# A nanobody interface with a bacterial DUF2199 protein

The target is a bacterial protein containing DUF2199, a domain of unknown function. The site considered here combines an exposed β-strand, neighbouring loops and a leucine-bearing helix near the C-terminus.

Target sequence: MTKASSQSGFLCATCGKYHDELPMEFGANAPAMLANVPEAERQDRCELTDDLCVIDEEFFFIRGCLELPVVDHDDPFIWGVWASLSKESFMRCHEIWQQAGREAQPPFFGWLSTSLPLYPDTLNLKTQVHTRRVGERPFIELEPTEHPLAIEQRSGITMGRVREIAGALLHL

Starting nanobody (VHH) sequence: QLQLVESGGGLVQAGGSLRLSCTASGSAKIMGWFRQGPGKEREFVAVIIDDYGLWYYVDSVKGRFTISRDNAKNTLYLQMNSLKSEDTAVYYCAAKEDPDDKSWYWGKGTRVTVSS

The predicted pose of the binder on its target:
Amino acid sequence: MTKASSQSGFLCATCGKYHDELPMEFGANAPAMLANVPEAERQDRCELTDDLCVIDEEFFFIRGCLELPVVDHDDPFIWGVWASLSKESFMRCHEIWQQAGREAQPPFFGWLSTSLPLYPDTLNLKTQVHTRRVGERPFIELEPTEHPLAIEQRSGITMGRVREIAGALLHL
Amino acid sequence: QLQLVESGGGLVQAGGSLRLSCTASGSAKIMGWFRQGPGKEREFVAVIIDDYGLWYYVDSVKGRFTISRDNAKNTLYLQMNSLKSEDTAVYYCAAKEDPDDKSWYWGKGTRVTVSS
Repeated sequence: MTKASSQSGFLCATCGKYHDELPMEFGANAPAMLANVPEAERQDRCELTDDLCVIDEEFFFIRGCLELPVVDHDDPFIWGVWASLSKESFMRCHEIWQQAGREAQPPFFGWLSTSLPLYPDTLNLKTQVHTRRVGERPFIELEPTEHPLAIEQRSGITMGRVREIAGALLHL
Repeated sequence: QLQLVESGGGLVQAGGSLRLSCTASGSAKIMGWFRQGPGKEREFVAVIIDDYGLWYYVDSVKGRFTISRDNAKNTLYLQMNSLKSEDTAVYYCAAKEDPDDKSWYWGKGTRVTVSS
């Protein structure tokens, strides 16, 4: 491999120029279920912060990082996603939100609540939600199934795959 | 022809916040914010992809800026927190009606000035 950087950039649709650095993170601002709540009703039915979401006092979500190792790059590729949790698990996450040492907490079972393009249906994939140090978002681990996203998380991807993802999402 | 009208720009001290709005005359699959600082080329800031609710931000604004959208009102927002002097620019709303469109529609821009 002569240089990894020769495959790391993308053609910007806005300026028409090739950029040396690919986007390494895409994410969702809310769980997919929020789209089913009319905007006019959200103030009454939903609580949404940068990291937590509650819909109808019945559905509970946490934002996390579904990280894919990138075998030919120093940094992972990150899908910023939402996972649903049981009420018990959500309340425990909230309880320990600022507690030093929370990263020793065993992971919480959850369900992926973000629809991701370029994969078969990602909604409700089973996850383990790993609490990290205070100030860090959880790490989202998919159960080791044959779903392509789960395979990518276990096996890693290349910068070529990152380019494919960025091209598809930005229509480069 | 899609028309985009920005608002919400102004003068703010470093560390402060502003919220930009962009109202579109119709629906668009892709909407985003770009900015052009003094003496600089226009640069990408953030984009939101309607079909998936996904966002992408340039590294310099991650954690400080939040893009969001109200599809019922055809309105795009940019919440800008912890503003820095290097955020001083004219901010442009941009949109594509379909992903395959060859060019963006552009608003006229709204000026943001961050003073020390």

All structures and outcomes here are computed rather than measured, so every effect on binding is a prediction. Residues are numbered sequentially along each chain, not by an antibody scheme.

In the starting model, binder Leu54, Trp55 and Tyr56 lie along the target strand from Glu25 to Ala28. Binder Ile49 meets target Leu169 in the helix, and binder Tyr52 rests on target Pro117. Each round makes one or two swaps in the current lead, the best design so far.

## The target's tail and the loops beside the strand

Round 1 changes binder Pro99 to Leu. The proline lies against His171 in the target's C-terminal tail. The variant underperforms the starting design in silico and is dropped. It has no reliable modelled pose, so contacts cannot explain the result. The larger hydrophobic side chain may simply suit this binder loop poorly.

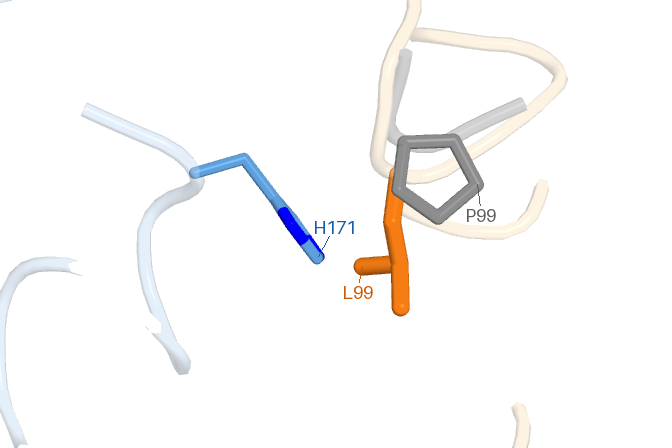
Binder Pro99 to Leu is overlaid on the earlier pose near target His171, with the old side chain gray, the new one orange and the target blue. Here and below, any dashes link polar atoms that lie close in one sampled model; a bond that most other predictions lack is treated as absent in the text.

Round 2 combines Gly53 to Thr with Trp104 to Leu. Binder Gly53 only grazes target Gly27, Ala28 and Asn29, while Trp104 hydrogen-bonds to target Thr14. This pair also underperforms and is set aside. Its placement on the target is uncertain. Leucine lacks the indole's hydrogen-bond donor, and β-branched threonine restricts the backbone more than glycine, but either swap could be responsible.

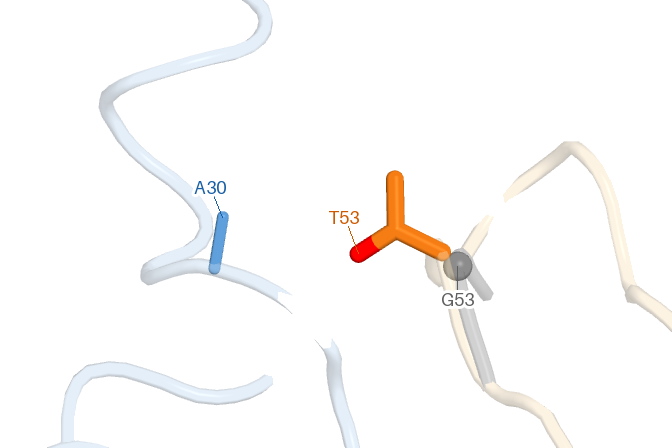
Binder Gly53 to Thr is shown with target Ala30.

Round 3 pairs Gly53 to Gln with Pro99 to Asn, replacing the glycine that skims the target strand and the proline against target His171. The computed result is about level with the starting design, which remains the current lead. Gln53 still only brushes the target, and Asn99 makes no lasting contact. The proline's packing therefore seems dispensable, unless the swaps offset each other.

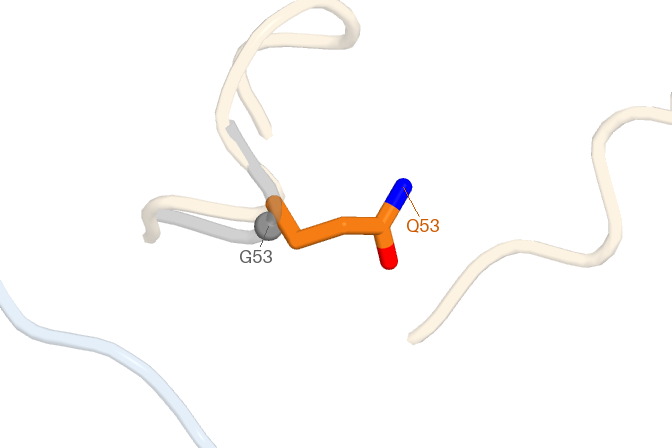
Binder Gly53 to Gln is shown with no target residue near enough to draw.

## The exposed strand and the neighbourhood of His171

Round 4 changes Asp51 to Gln and Trp55 to Tyr. Binder Asp51 has no stable target partner. Trp55 spreads over target Glu25, Gly27, Ala28, Asn29 and Arg63, hydrogen-bonding to Asn29 and the Gly27 backbone. The variant outperforms the starting design in silico and becomes the current lead.

Tyr55 keeps the main-chain hydrogen bond with target Gly27, still covers Gly27 through Asn29, and now hydrogen-bonds to Arg63. Gln51 just reaches target His171. Elsewhere, binder Ile49 gains target Phe26 and binder Tyr52 gains Leu169, while binder Tyr56 loses Leu170. Tyrosine plausibly fits because its flat ring can lie over glycine and alanine while its hydroxyl reaches the arginine, though this round does not separate the two swaps.

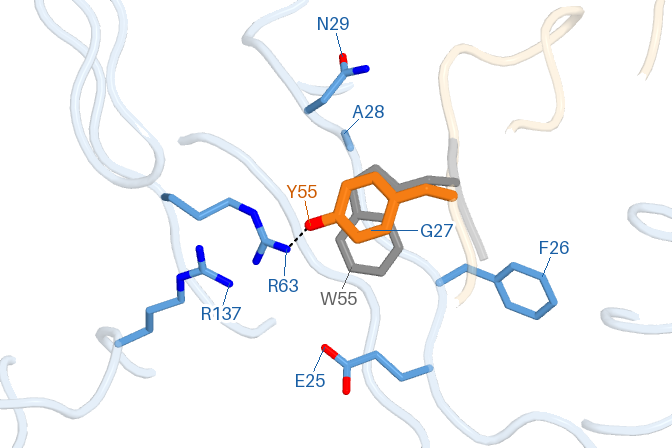
Binder Trp55 to Tyr is shown with target Glu25 through Asn29, Arg63 and Arg137.

Round 5 swaps binder Asp100 to Leu. The aspartate has only a glancing contact with target His171. The variant underperforms the current lead by a wide margin and is discarded. No dependable pose emerges to show why. Aspartate often supports loop turns and is readily solvated, so the cost may arise within the binder itself.

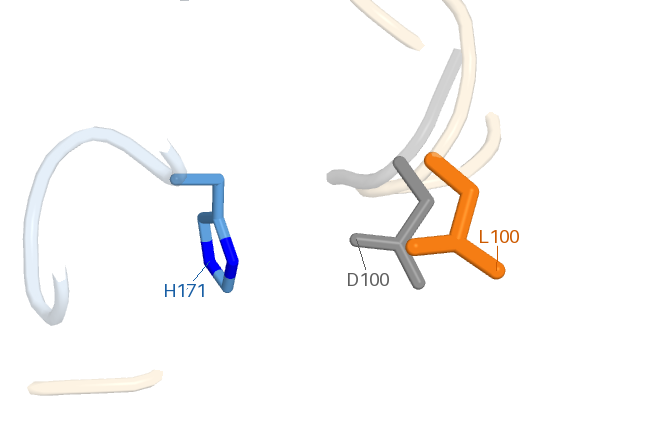
Binder Asp100 to Leu is overlaid on the earlier pose beside target His171.

Round 6 introduces Tyr56 to His and Lys96 to Arg. Binder Tyr56 sits against target Pro23 and Phe26, whereas Lys96 has no persistent contact. In silico the pair outperforms the current lead by a large margin, and both swaps are carried forward.

His56 retains the tyrosine's partners, adds target Phe10 and hydrogen-bonds to the Glu25 backbone. Arg96 leans on target His171 and hydrogen-bonds to the backbone of Leu170 and His171. The nanobody shifts, bringing its Ile30 and Val47 onto target Leu170. It gives up the salt bridge from its Glu41 to target Lys17 and the contact of its Trp104 with target Thr14. The gain could reflect a compact polar ring that reaches the strand's backbone, better burial of Leu170, or the change at position 96.

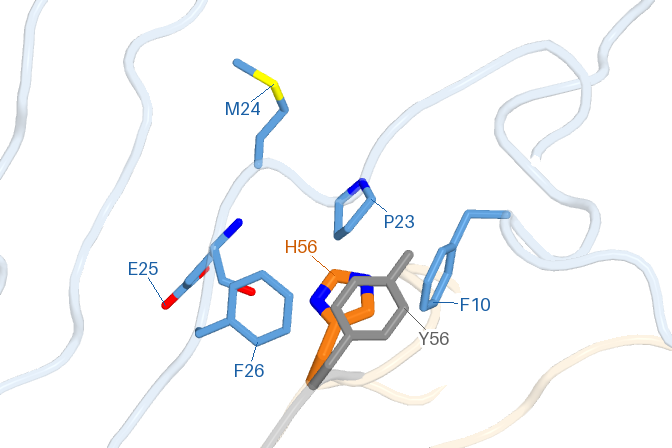
Binder Tyr56 to His is shown with target Phe10 and Pro23 through Phe26.

## The Gly27 patch and the end of the helix

Round 7 combines Ile30 to Val with Tyr55 to Ile. Binder Ile30 contacts target Leu170 and His171, and Tyr55 covers the strand and bonds to target Arg63. The variant underperforms heavily and is not kept.

Val30 only skims target Leu169. Ile55 preserves the main-chain bond to Gly27 but packs against Asn29 alone. In the altered pose, binder Leu54 finds target Trp79, while binder Phe44 leaves Phe10 and binder Ile49 leaves Phe26 and Leu170. Shortening side chains on both patches probably loosens the fit.

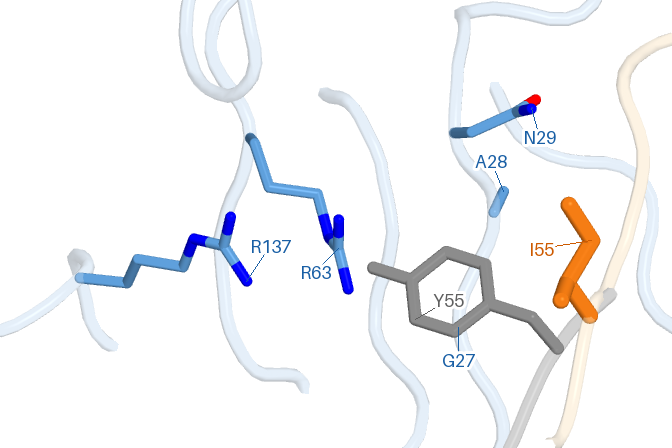
Binder Tyr55 to Ile is shown with target Gly27, Ala28, Asn29, Arg63 and Arg137.

Round 8 changes Ile30 to Gln and Tyr55 to Gln, at the same contacts with the target's helix end and strand. The prediction is again severe underperformance, and the current lead stands. Gln30 hydrogen-bonds to the target Leu169 backbone. Gln55 bonds to target Asn29 and keeps the Gly27 main-chain link, but loses Arg63. As the pose moves, binder Leu54 gains target Gly27 and Trp79, and binder Val47 loses Leu170. The new hydrogen bonds apparently do not repay the lost packing.

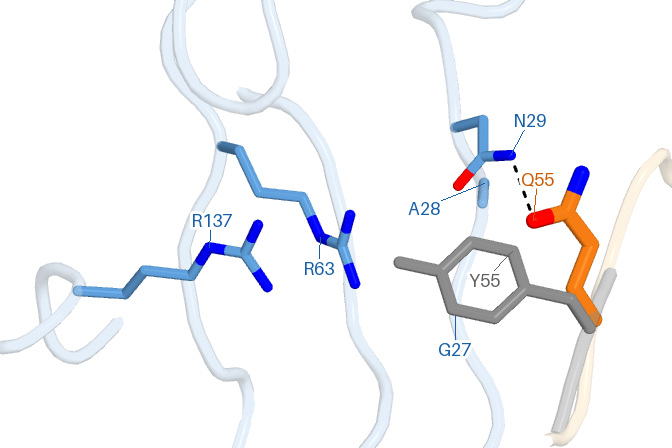
Binder Tyr55 to Gln is shown with target Gly27 through Asn29, Arg63 and Arg137.

Round 9 makes Tyr55 to Ile alone, replacing the ring that spans target Gly27 through Asn29 and reaches Arg63. This single swap greatly underperforms in silico and is rejected. Ile55 holds only the Gly27 main-chain bond and the Asn29 contact. The binder repositions, so that its Ile30 leaves target Leu170 and His171 and its Phe44 moves from Phe10 to Leu170. New contacts with target Lys17 and Leu34 do not compensate. The tyrosine thus appears to help set the orientation of the whole nanobody.

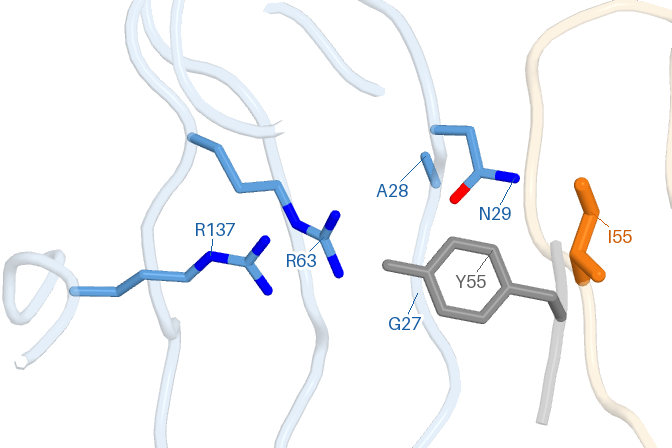
Binder Tyr55 to Ile is shown beside target Gly27 through Asn29, Arg63 and Arg137.

## The Pro117 loop and the C-terminal leucines

Round 10 pairs Tyr52 to Lys with Gly53 to Ser. Binder Tyr52 lies against target Pro117 and Leu169, and Gly53 lightly touches the strand. The variant underperforms, leaving the current lead in place. Lys52 contacts target Ser115 instead, Ser53 adds no new contact, and binder Arg96 loses its bond to the His171 backbone. A charged, flexible chain is probably a poorer cover than a ring for this nonpolar patch, although the serine may contribute.

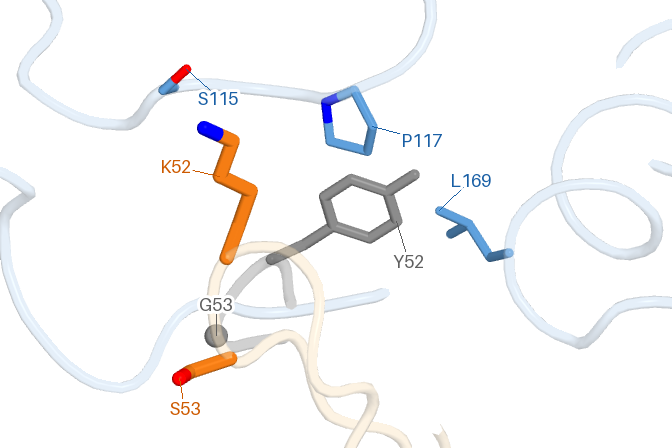
Binder Tyr52 to Lys and Gly53 to Ser are shown with target Ser115, Pro117 and Leu169.

Round 11 changes binder Arg96 to Met. The arginine touches target His171 and donates hydrogen bonds to the Leu170 and His171 backbone. In silico the variant roughly matches the current lead, and arginine stays. Met96 makes only faint contact with those residues, so the hydrogen bonds seem to add little net benefit, perhaps because they compete with water. This points toward His56 as the source of the gain in round 6, without excluding a benefit from removing lysine.

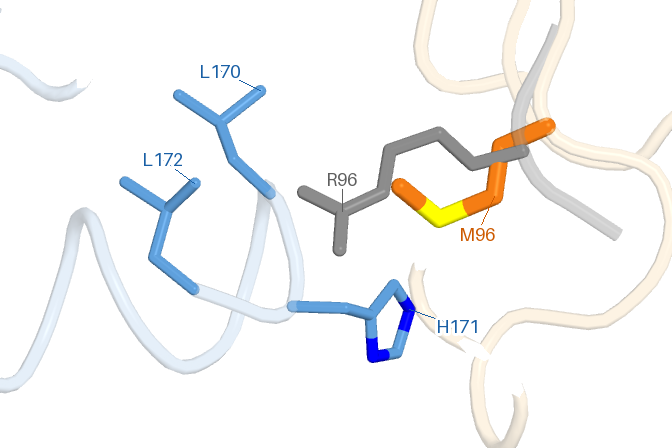
Binder Arg96 to Met is shown with target Leu170, His171 and Leu172.

Round 12 combines Ile30 to Val with Ile49 to Trp. Binder Ile30 meets target Leu170 and His171, while Ile49 nestles among target Phe26, Leu169 and Leu170. The pair underperforms by a wide margin and is dropped.

Val30 has no lasting contact, and Trp49 retains only Leu169. The pose changes, costing binder contacts with target Phe10 and Ala28 and placing binder Asp59 near the like-charged target Glu21, despite new contacts at Trp79 and the Leu169 backbone. The indole may be too bulky, the valine too short, or both.

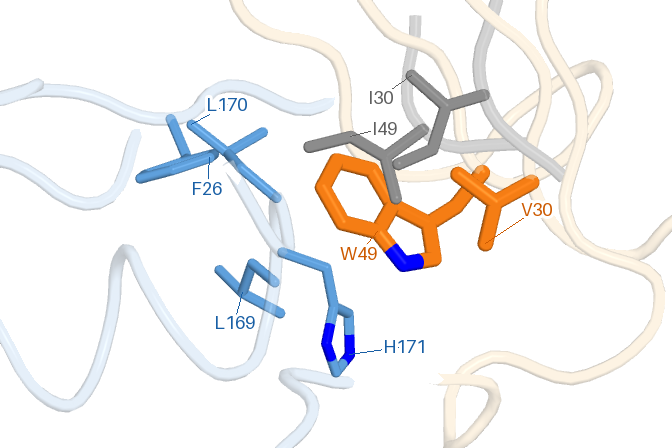
Binder Ile49 to Trp and Ile30 to Val are shown with target Phe26, Leu169, Leu170 and His171.

## The binder segment facing the strand

Round 13 swaps Tyr55 to Leu, again at the ring that covers the target strand and bonds to Arg63. Computed performance falls far below the current lead, so tyrosine remains. Like isoleucine, Leu55 keeps only the Gly27 main-chain bond and Asn29 packing. The nanobody slides, its Ile30 and Phe44 lose their former partners, and its Tyr52 picks up target Ala30 and Leu34. Leucine is not β-branched, so the shared problem is more likely the missing ring and hydroxyl.

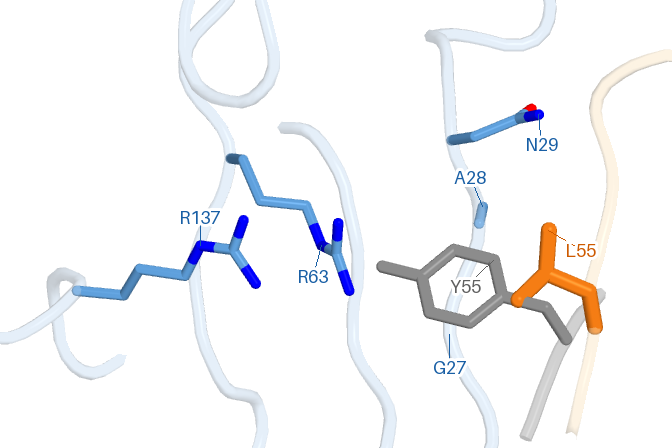
Binder Tyr55 to Leu is shown with target Gly27, Ala28, Asn29, Arg63 and Arg137.

Round 14 changes binder Asp50 to Leu, at a position with no steady hold on the target. The variant outperforms the current lead in silico and replaces it. Leu50 has no steady target partner either, so direct contacts do not explain the gain. Removing the charge or adding nonpolar bulk may favor a useful shape of the loop between binder Ile49 and Tyr55.

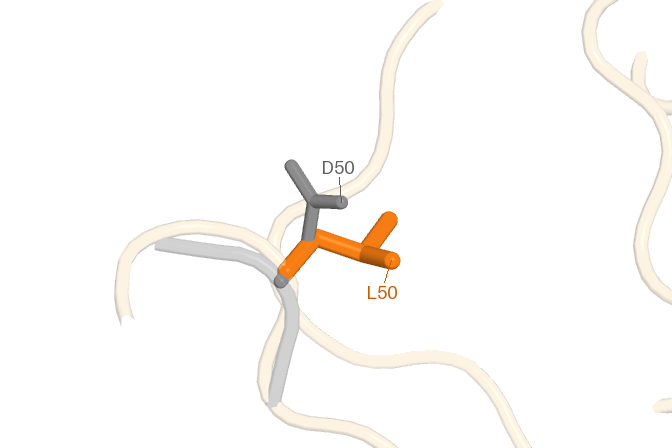
Binder Asp50 to Leu is shown with no target residue close enough to draw.

Round 15 makes Tyr55 to Ile in this new background, where the tyrosine still covers target Gly27 through Asn29 and bonds to Arg63. The variant underperforms, though by a smaller margin than in round 9, and is not kept. Ile55 again retains only the Gly27 bond and Asn29 packing, and binder Gly53 loses a main-chain hydrogen bond with Asn29. The preference for tyrosine appears to hold in both backgrounds.

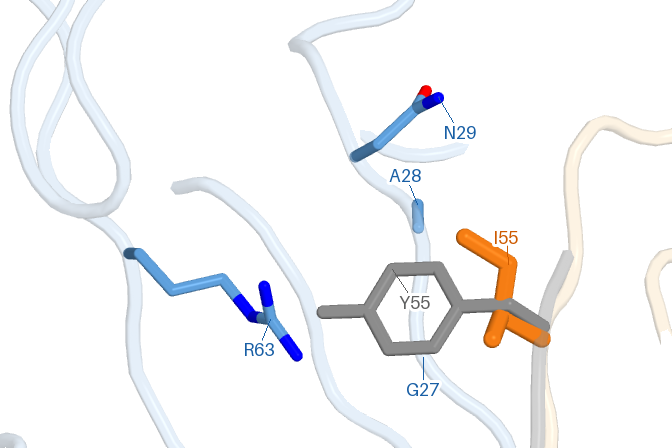
Binder Tyr55 to Ile is shown with target Gly27, Ala28, Asn29 and Arg63.

## The whole interface

The best design comes from round 14 and carries Asp50 to Leu, Asp51 to Gln, Trp55 to Tyr, Tyr56 to His and Lys96 to Arg. It far outperforms the starting nanobody in silico, and its interface is predicted with confidence.

Final sequence: QLQLVESGGGLVQAGGSLRLSCTASGSAKIMGWFRQGPGKEREFVAVIILQYGLYHYVDSVKGRFTISRDNAKNTLYLQMNSLKSEDTAVYYCAAREDPDDKSWYWGKGTRVTVSS

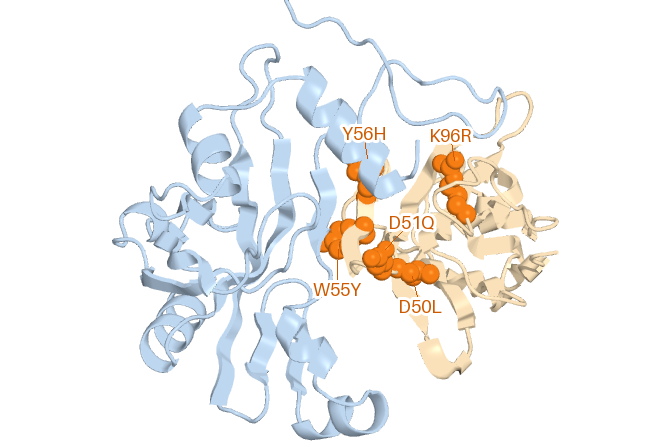
The final complex shows the target in pale blue and the binder in pale orange, with side chains that differ from the start as orange spheres.

The predictions favor a binder that pairs its main chain with target Gly27 and Asn29 while covering the nearby hydrophobic surface. The clearest preference is tyrosine at binder position 55, with its ring over the strand and its hydroxyl at target Arg63. Paired swaps suggest a compact, hydrogen-bonding ring at 56, an aromatic residue at 52 against target Pro117, and isoleucines at 30 and 49 around target Leu169 and Leu170. Binder position 96 accepts arginine or methionine, and position 50 favors leucine over aspartate without steadily touching the target.

The models disfavor aliphatic side chains at binder position 55 and leucine at 99 or 100. Less certainly, because these swaps came in pairs, they also argue against glutamine at 55, a shorter or polar residue at 30, tryptophan at 49 and lysine at 52.